The target was a type II toxin-antitoxin system YafO family toxin from Pseudomonas.

Target sequence: MIEISPFFDNAFDLSDHTEQSFRDALVLLFQSYIQSHGHKLAGRDAPYHRPPNTVVTDVCLRHVHLSPLQPDKGARLQWKRNRTSDRCLVYARSTCKHHLLIAYMNDGAHSQAQDYDYLKALATIAEKWLHKNNLFADTDPVF

Starting sequence of the 64-residue minibinder: HPPTVLEKVADIRRLIAANPGLLPEAVERAGRILDRLRESAKGNDSRELHDIADIVGASIEEAI

Predicted structure:
């Protein structure tokens, strides 16, 4: 089961048809990524480790990097070598493999990962979703 | 000559038609996005529209 948090829509101006199509395309990408255990435009996937001993680590809040838009030479090299970029999807996963897509970070995803209040807000969405559905956070690195 | 957004939409439609084994739900989801792309691409060939098309194309390829 794959659910989309209402918070996900905050990254987009949905009165703009192009942004609505982009939002829907990212949802399709995430659904395909989970179903197929990978996607050509998805890269490194990891839990956030900071700040430790908080809701962020307790819910094992995860992010997956996306192929960069309009990359310069440095961004192309970063993607080639590490499959990392400045844009990502943030999500939660339960032990029974339910998924919640929470947020899209378009530009400066690295800087937003250092905004611990923001990460805690996303992790709180994940915590409430787990609790409401009687689910437990999956800490397994494997799909 | 790199494809326009409209050419990418048409290519994805042909790819779907060539693969009748694709799940109907995946085809329907992709089709709604492709219809909006066709509308948005009238006189507009922005990189954002190209990214959307590339996401849909790659997602269909993963489903084959």
């Amino acid at each position: 089961m794959i659910e989309i948090s209402p918070f996900f829509d905050n990254a987009f101006d949905l009165s703009d048809h192009t942004e609505q199509s982009f939002r829907d395309a990212l949802v399709l990408l995430f659904q395909s990524y989970i179903q197929s255990h990978g996607h050509k435009l998805a890269g490194r996937d990891a839990p956030y480790h900071r700040p430790p001993n908080t809701v962020v680590t307790d819910v094992c809040l995860r992010h997956v990097h996306l192929s960069p838009l309009q990359p310069d030479k440095g961004a192309r090299l970063q993607w080639k070598r590490n499959r990392t970029s400045d844009r990502c999807l943030v999500y939660a996963r339960s032990t029974c493999k339910h998924h919640l897509l929470i947020a899209y970070m378009n530009d400066g995803a690295h800087s937003q990962a250092q905004d611990y209040d923001y990460l805690k807000a996303l992790a709180t969405i994940a915590e409430k979703w787990l609790h409401k559905n009687n689910l437990f956070a999956d800490t397994d690195p494997v799909f | 000559h790199p494809p326009t957004v409209l050419e990418k939409v048409a290519d994805i439609r042909r790819l779907i038609a060539a693969n009748p084994g694709l799940l109907p739900e995946a085809v329907e989801r992709a089709g709604r996005i492709l219809d909006r792309l066709r509308e948005s691409a009238k006189g507009n060939d922005s990189r954002e529209l190209h990214d959307i098309a590339d996401i849909v194309g790659a997602s269909i390829e993963e489903a084959i």

All structures and binding outcomes described here were computed, not measured.

## Mutant 1: S40L and R47P

The binder's S40, on helix 2, grazed target H17 and T18, while its R47, on helix 3, rested against target Q70. The mutant bearing S40L and R47P was predicted to perform far below the parent sequence, here the starting design. It had no reliable bound model, so contacts could not explain the loss.

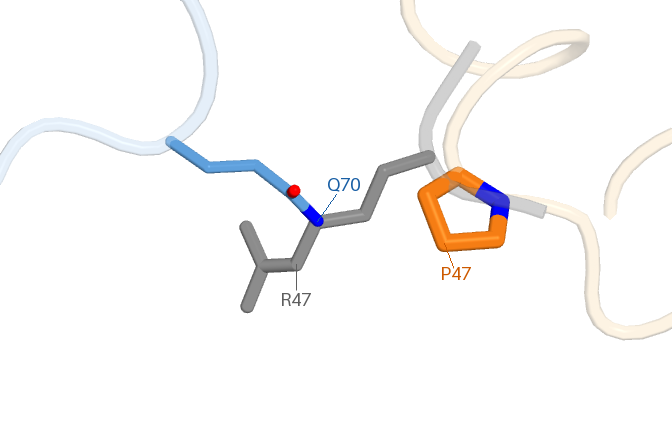
R47P beside target Q70, with the old side chain in gray, the new one in orange and the target's residues in blue. Here and below, any dashes link polar atoms that lie close in one sampled model; the text follows the consensus of the predictions, so the two can differ.

## Mutant 2: E25S and S40L

S40L, at the edge of target H17 and T18, was paired with E25S, at a helix 2 position lacking any stable contact. Given these edits, the mutant was expected to fall far short of the parent sequence in binding. Its placement on the target was uncertain, leaving the cause unresolved.

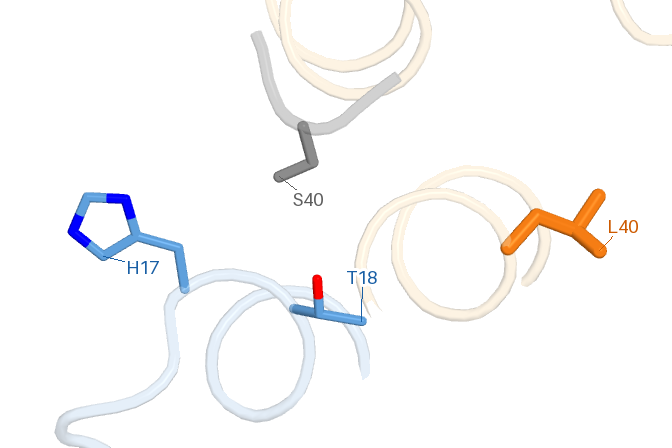
S40L near target H17 and T18, with the mutant laid onto the parent's pose.

## Mutant 3: S40D and I52T

S40D put an acid near target H17 and T18, and I52T replaced a helix 3 isoleucine that lay against target S21 and F22. With both in place, modelled binding was much weaker than for the parent sequence.

The binder shifted: its D40 found no stable partner, T52 met target S21 and A25, and V5 and L6 entered the interface. Its I33 and R36 lost target D24, and its V56 lost target L28. Threonine may have been too small and polar for the F22 surface, although neither edit was tested alone.

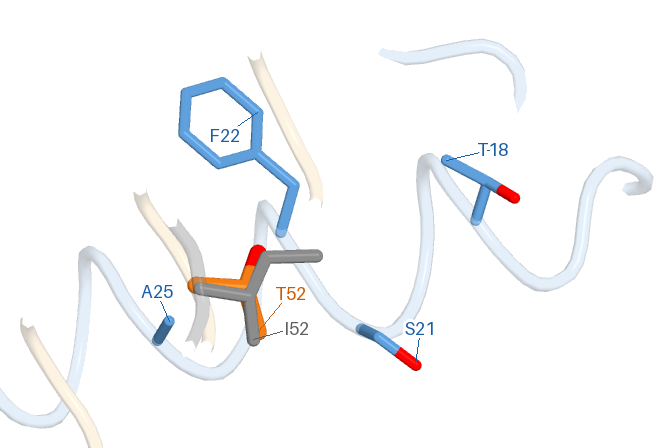
I52T among target T18, S21, F22 and A25.

## Mutant 4: L49S and E61D

L49S and E61D shortened two helix 3 residues, a leucine touching target T18 and a glutamate salt-bridged to target K40. The pair appeared to leave predicted affinity lower than that of the parent sequence. The new serine only brushed T18, and the aspartate held no steady contact. Lost reach at either site could have accounted for the decline.

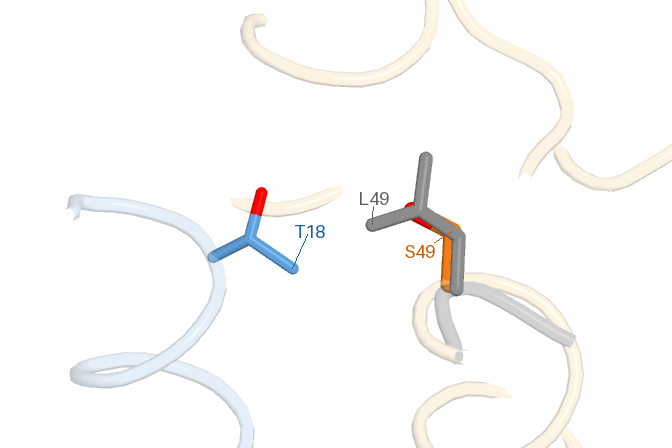
L49S beside target T18.

## Mutant 5: I33H and I55V

I33H altered a helix 2 contact with target D24 and L28. I55V trimmed a helix 3 side chain seated among target F22, A25, L29 and L41. The binder bearing both greatly underperformed the parent sequence in the prediction. No dependable pose emerged, but a polar ring and a shorter branch plausibly covered these largely nonpolar surfaces less well.

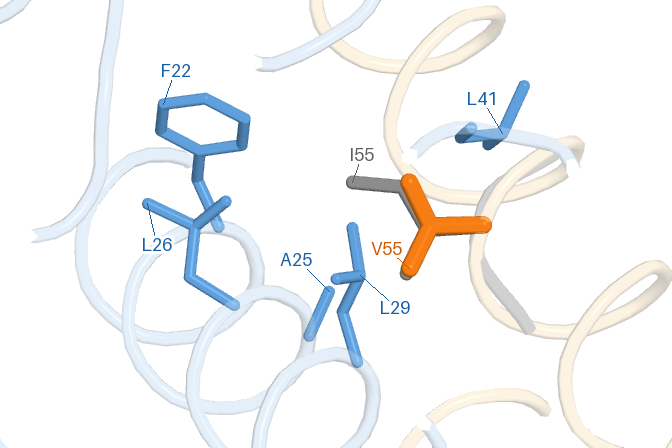
I55V with target F22, A25, L26, L29 and L41, the mutant laid onto the parent's pose.

## Mutant 6: R47H and V56A

In the parent sequence, R47 leaned on target Q70 and V56 on target L28. Given R47H and V56A, the mutant was expected to bind less well than its parent. Histidine kept the Q70 contact, whereas alanine scarcely reached L28, suggesting that thinner hydrophobic packing was the cost.

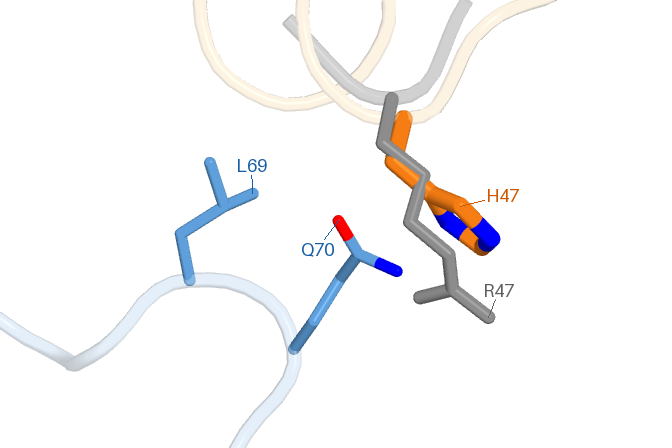
R47H beside target L69 and Q70.

## Mutant 7: S40L and D51I

S40L again replaced the serine skirting target H17 and T18, while D51I replaced a helix 3 aspartate lying against target L69. With these edits, the binder was predicted to bind far better, and it became the parent sequence.

Its L40 now packed against target H17 and its I51 against target L69. Burying a carboxylate beside leucine costs hydration without supplying a polar partner, so isoleucine probably suited that surface better. S40L had not been enough in its earlier pairings, which pointed to D51I or to the combination.

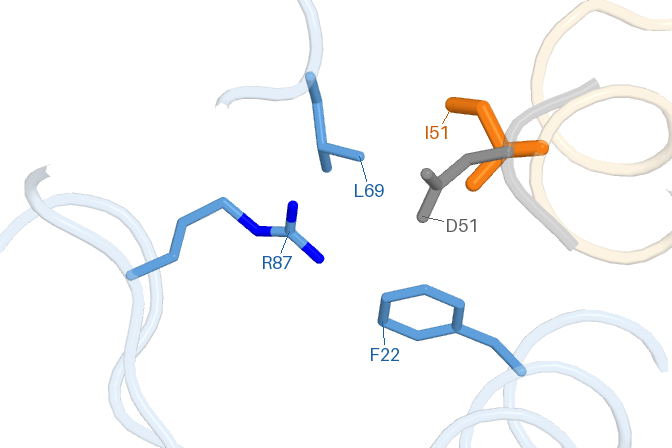
D51I among target F22, L69 and R87.

## Mutant 8: L49F and E62V

L49F enlarged a leucine that now barely reached target T18. E62V replaced a glutamate near the end of helix 3 that touched target H39 and made hydrogen bonds involving backbone atoms with target S36 and K40. The edits seemed to leave computed affinity about where it was.

Phenylalanine settled on T18, while valine kept the S36 bond and touched S36 and H39. Binder E25 also gained a hydrogen bond to target Q31. These gains may have been minor, or offset by loss of the K40 bond; neither edit was kept.

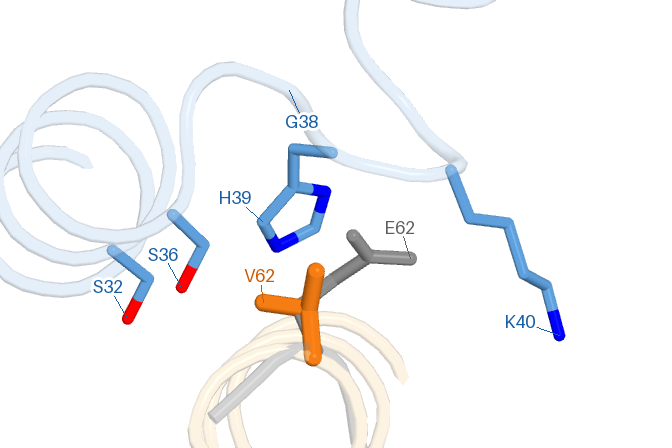
E62V with target S32, S36, G38, H39 and K40.

## Mutant 9: I55E and E62A

I55E introduced a charge where isoleucine had met target F22, A25, L29 and L41, and E62A removed the acid beside target H39 and K40. The binder bearing them was predicted to perform far worse than the parent sequence.

Its E55 formed a salt bridge with target R87 but retained only L41 of the former partners, and its V56 lost target L28. Its A62 still met target S36 and H39. The ion pair was apparently a poor exchange for hydrophobic burial.

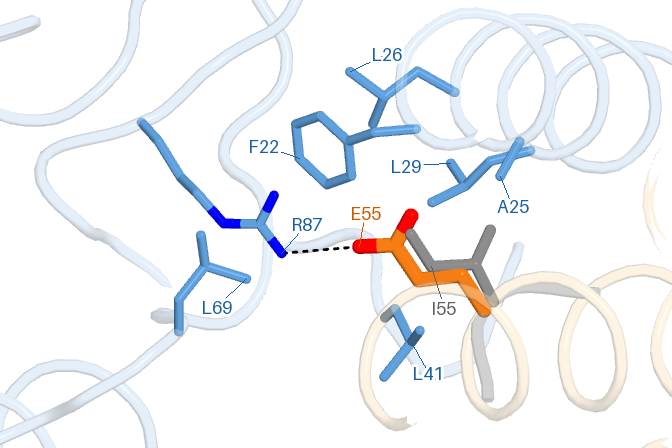
I55E with target F22, A25, L29, L41, R87 and their neighbors.

## Mutant 10: R36V and R47H

Binder R36 had formed a salt bridge with target D24, and R47 had lain against target Q70. Given R36V and R47H, the mutant was expected roughly to equal the parent sequence, which was retained. Valine merely grazed target H17 and S21, while histidine touched Q70 and hydrogen-bonded to it. Either the salt bridge contributed little or the new bond compensated.

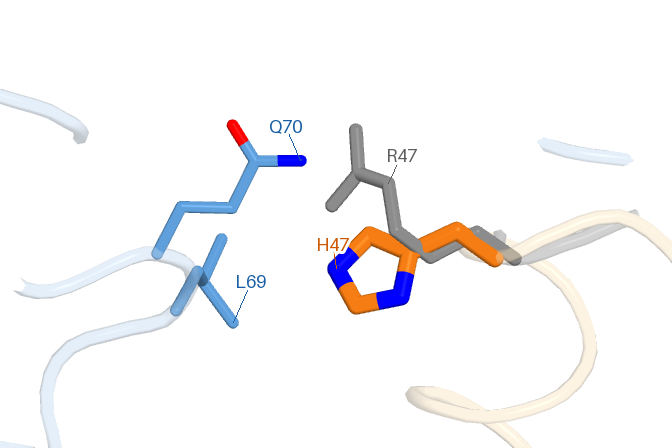
R47H with target L69 and Q70.

## Mutant 11: I51P and E62K

I51P replaced the isoleucine on target L69, and E62K reversed the charge beside target H39 and K40. With these in place, modelled binding fell far below that of the parent sequence.

Proline still touched L69, and lysine met only target S36. Elsewhere, binder R36, I55 and S59 lost interactions with target D24, F22 and S32, respectively. Proline may have distorted helix 3, and lysine may have been repelled by target K40.

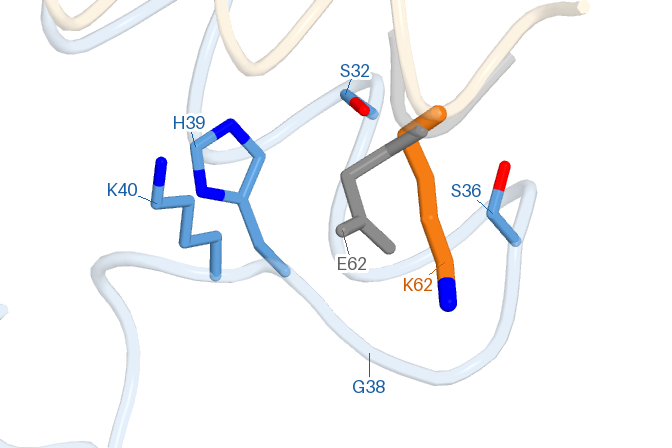
E62K among target S32, S36, G38, H39 and K40.

## Mutant 12: L40K and I55M

L40K changed the leucine on target H17, and I55M the isoleucine among target F22, A25, L29 and L41. Predicted affinity appeared essentially unchanged, and the parent sequence stood.

Lysine only skimmed target H17 and T18, methionine contacted target F22, A25 and L26, and binder E25 gained a hydrogen bond to target Q31. The hydrophobic patch seemed to accept a flexible nonpolar substitute, and close packing on H17 seemed dispensable.

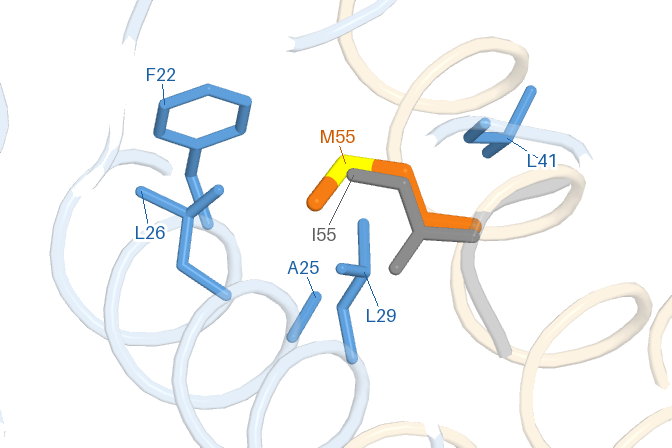
I55M among target F22, A25, L26, L29 and L41.

## Mutant 13: L49I and S59A

L49I altered a marginal contact with target T18. S59A removed the hydroxyl of a helix 3 serine that touched target L28 and hydrogen-bonded to target H39, besides making backbone bonds with S32 and H39. The binder bearing both was computed to underperform the parent sequence severely. It could not be placed with confidence; loss of the hydroxyl's bond was a plausible cause, but L49I could not be excluded.

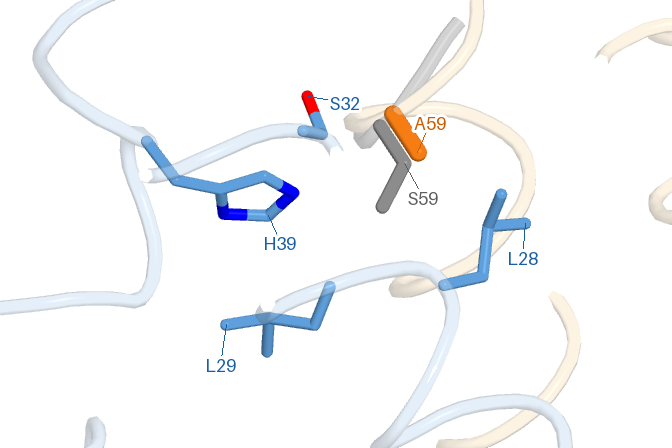
S59A with target L28, L29, S32 and H39.

## Mutant 14: I52L and I55R

Binder I52 had contacted target S21 and F22, next to I55 on the patch of target F22, A25, L29 and L41. Given I52L and I55R, the mutant was expected to fall far short of the parent sequence. No trustworthy pose was obtained. As with glutamate, a charge at position 55 probably suited the patch poorly, although the altered branching at 52 may have contributed.

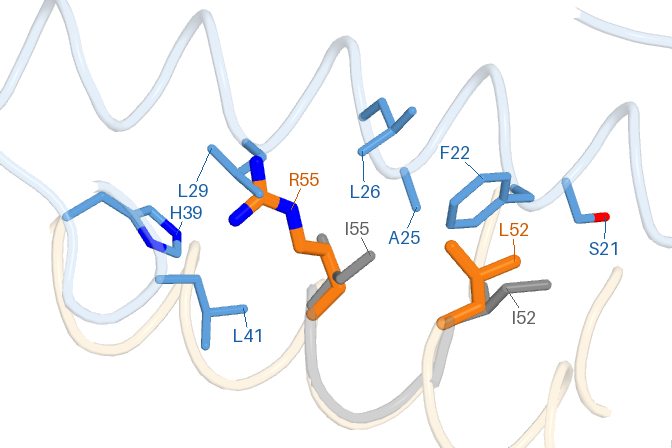
I55R and I52L near target S21, F22, A25, L29 and L41, with the mutant laid onto the parent's pose.

## Mutant 15: R29L and I55F

R29L replaced a helix 2 arginine hydrogen-bonded to target Q31, and I55F enlarged the residue on target F22, A25, L29 and L41. With both in place, the binder was predicted to bind about as well as the parent sequence, and neither edit was carried forward.

Leucine lay against target D24, V27 and L28. Phenylalanine kept the old partners and added target L26 and L69, while binder R36 reached target Q20. The patch apparently had room for a ring, though broader contact brought no net advantage.

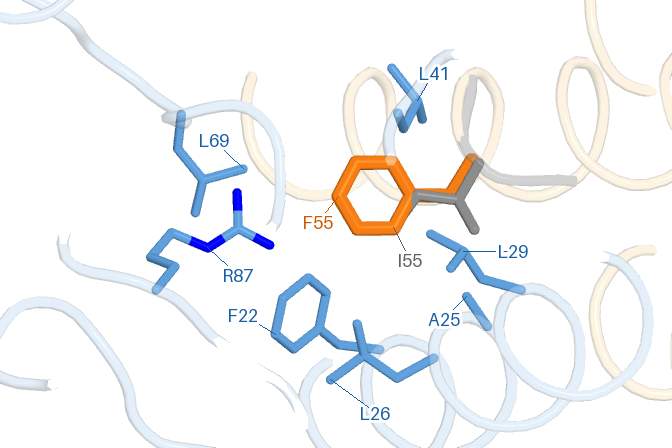
I55F with target F22, A25, L26, L29, L41, L69 and R87.

## Mutant 16: R47P and E62A

R47P removed the arginine on target Q70, and E62A the glutamate engaging target S36, H39 and K40. The pair seemed to leave modelled affinity at the level of the parent sequence, which was kept.

Proline made no lasting contact, and alanine preserved only the backbone bond with S36, so both original side chains appeared expendable in this background. Proline may have been tolerated because position 47 lay near the start of helix 3, where its missing amide hydrogen would matter less.

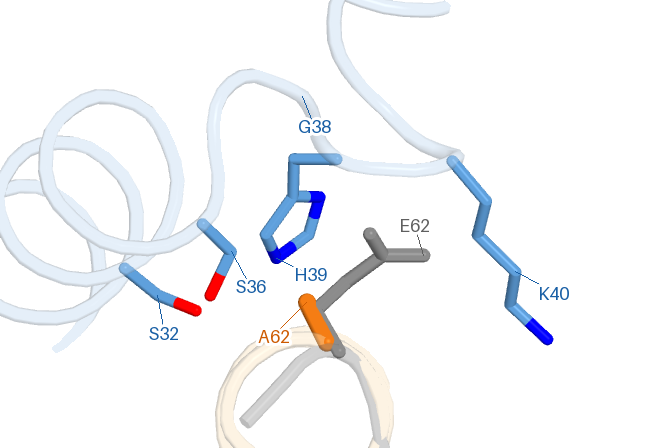
E62A beside target S32, S36, G38, H39 and K40.

## Mutant 17: E25S and A26I

E25S and A26I changed neighbors on helix 2: a glutamate without a stable partner and an alanine that just brushed target L28. The binder bearing them outperformed the parent sequence in the prediction and took its place.

Both new residues engaged target Q31, serine through a hydrogen bond and isoleucine through packing. Glutamine offers a polar amide on an aliphatic stem, so the pair plausibly complemented it, although their separate contributions were unknown.

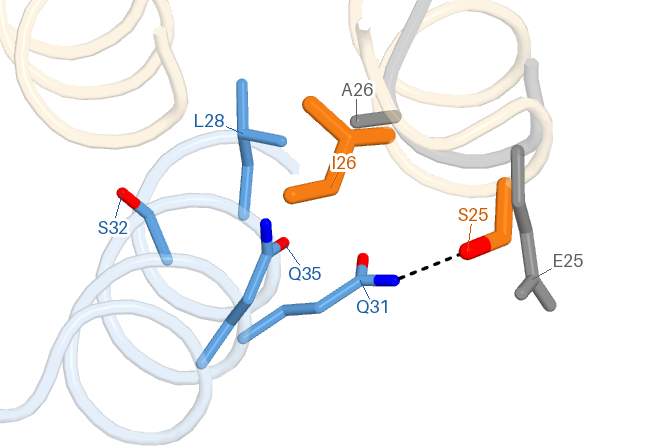
A26I and E25S with target L28, Q31, S32 and Q35.

## Mutant 18: E48P and E62A

Binder E48, early in helix 3, had grazed target T18, while E62 had met target S36, H39 and K40. Given E48P and E62A, the mutant was expected roughly to match the parent sequence, and it was not adopted. Proline still grazed T18, and alanine kept the S36 backbone bond and the H39 contact, suggesting that neither carboxylate mattered much.

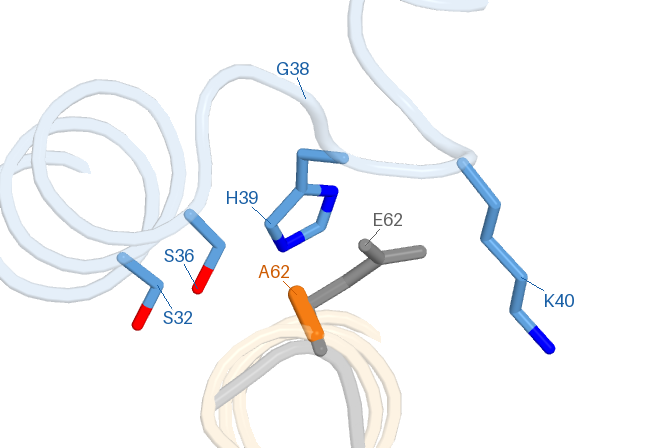
E62A with target S32, S36, G38, H39 and K40.

## What the predictions favored

The best design was mutant 17, which carried E25S, A26I, S40L and D51I. It had a confidently modelled interface and was predicted to bind far better than the starting design.

Final sequence: HPPTVLEKVADIRRLIAANPGLLPSIVERAGRILDRLRELAKGNDSRELHIIADIVGASIEEAI

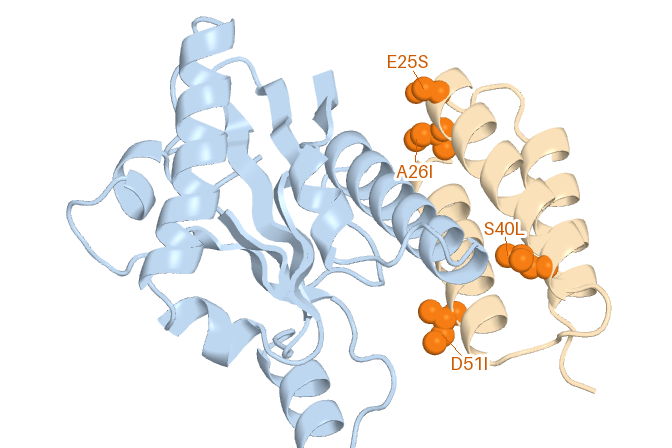
The whole final complex, with the target in pale blue, the binder in pale orange and the side chains that differ from the start as orange spheres.

The predictions favored a nonpolar face on binder helix 3: I51 on target L69, I52 on target T18, S21 and F22, V56 on target L28, and I55 among target F22, A25, L29 and L41. Position 55 also accommodated methionine or phenylalanine. Beside this core, the favored designs kept binder S59, a small hydrogen-bonding partner for target H39. On helix 2, they kept I33 against target D24 and L28, and benefited from a serine and isoleucine pair at 25 and 26 facing target Q31.

Once S40L and D51I were in place, binder positions 29, 36, 40, 47, 48, 49 and 62 each accepted some substitution with little predicted effect. Because edits came in pairs, the cautions remained inferences. The predictions disfavored charge at 55, aspartate or proline at 51, smaller or more polar residues in the hydrophobic core, loss of the hydroxyl at 59, and possibly a positive charge at 62.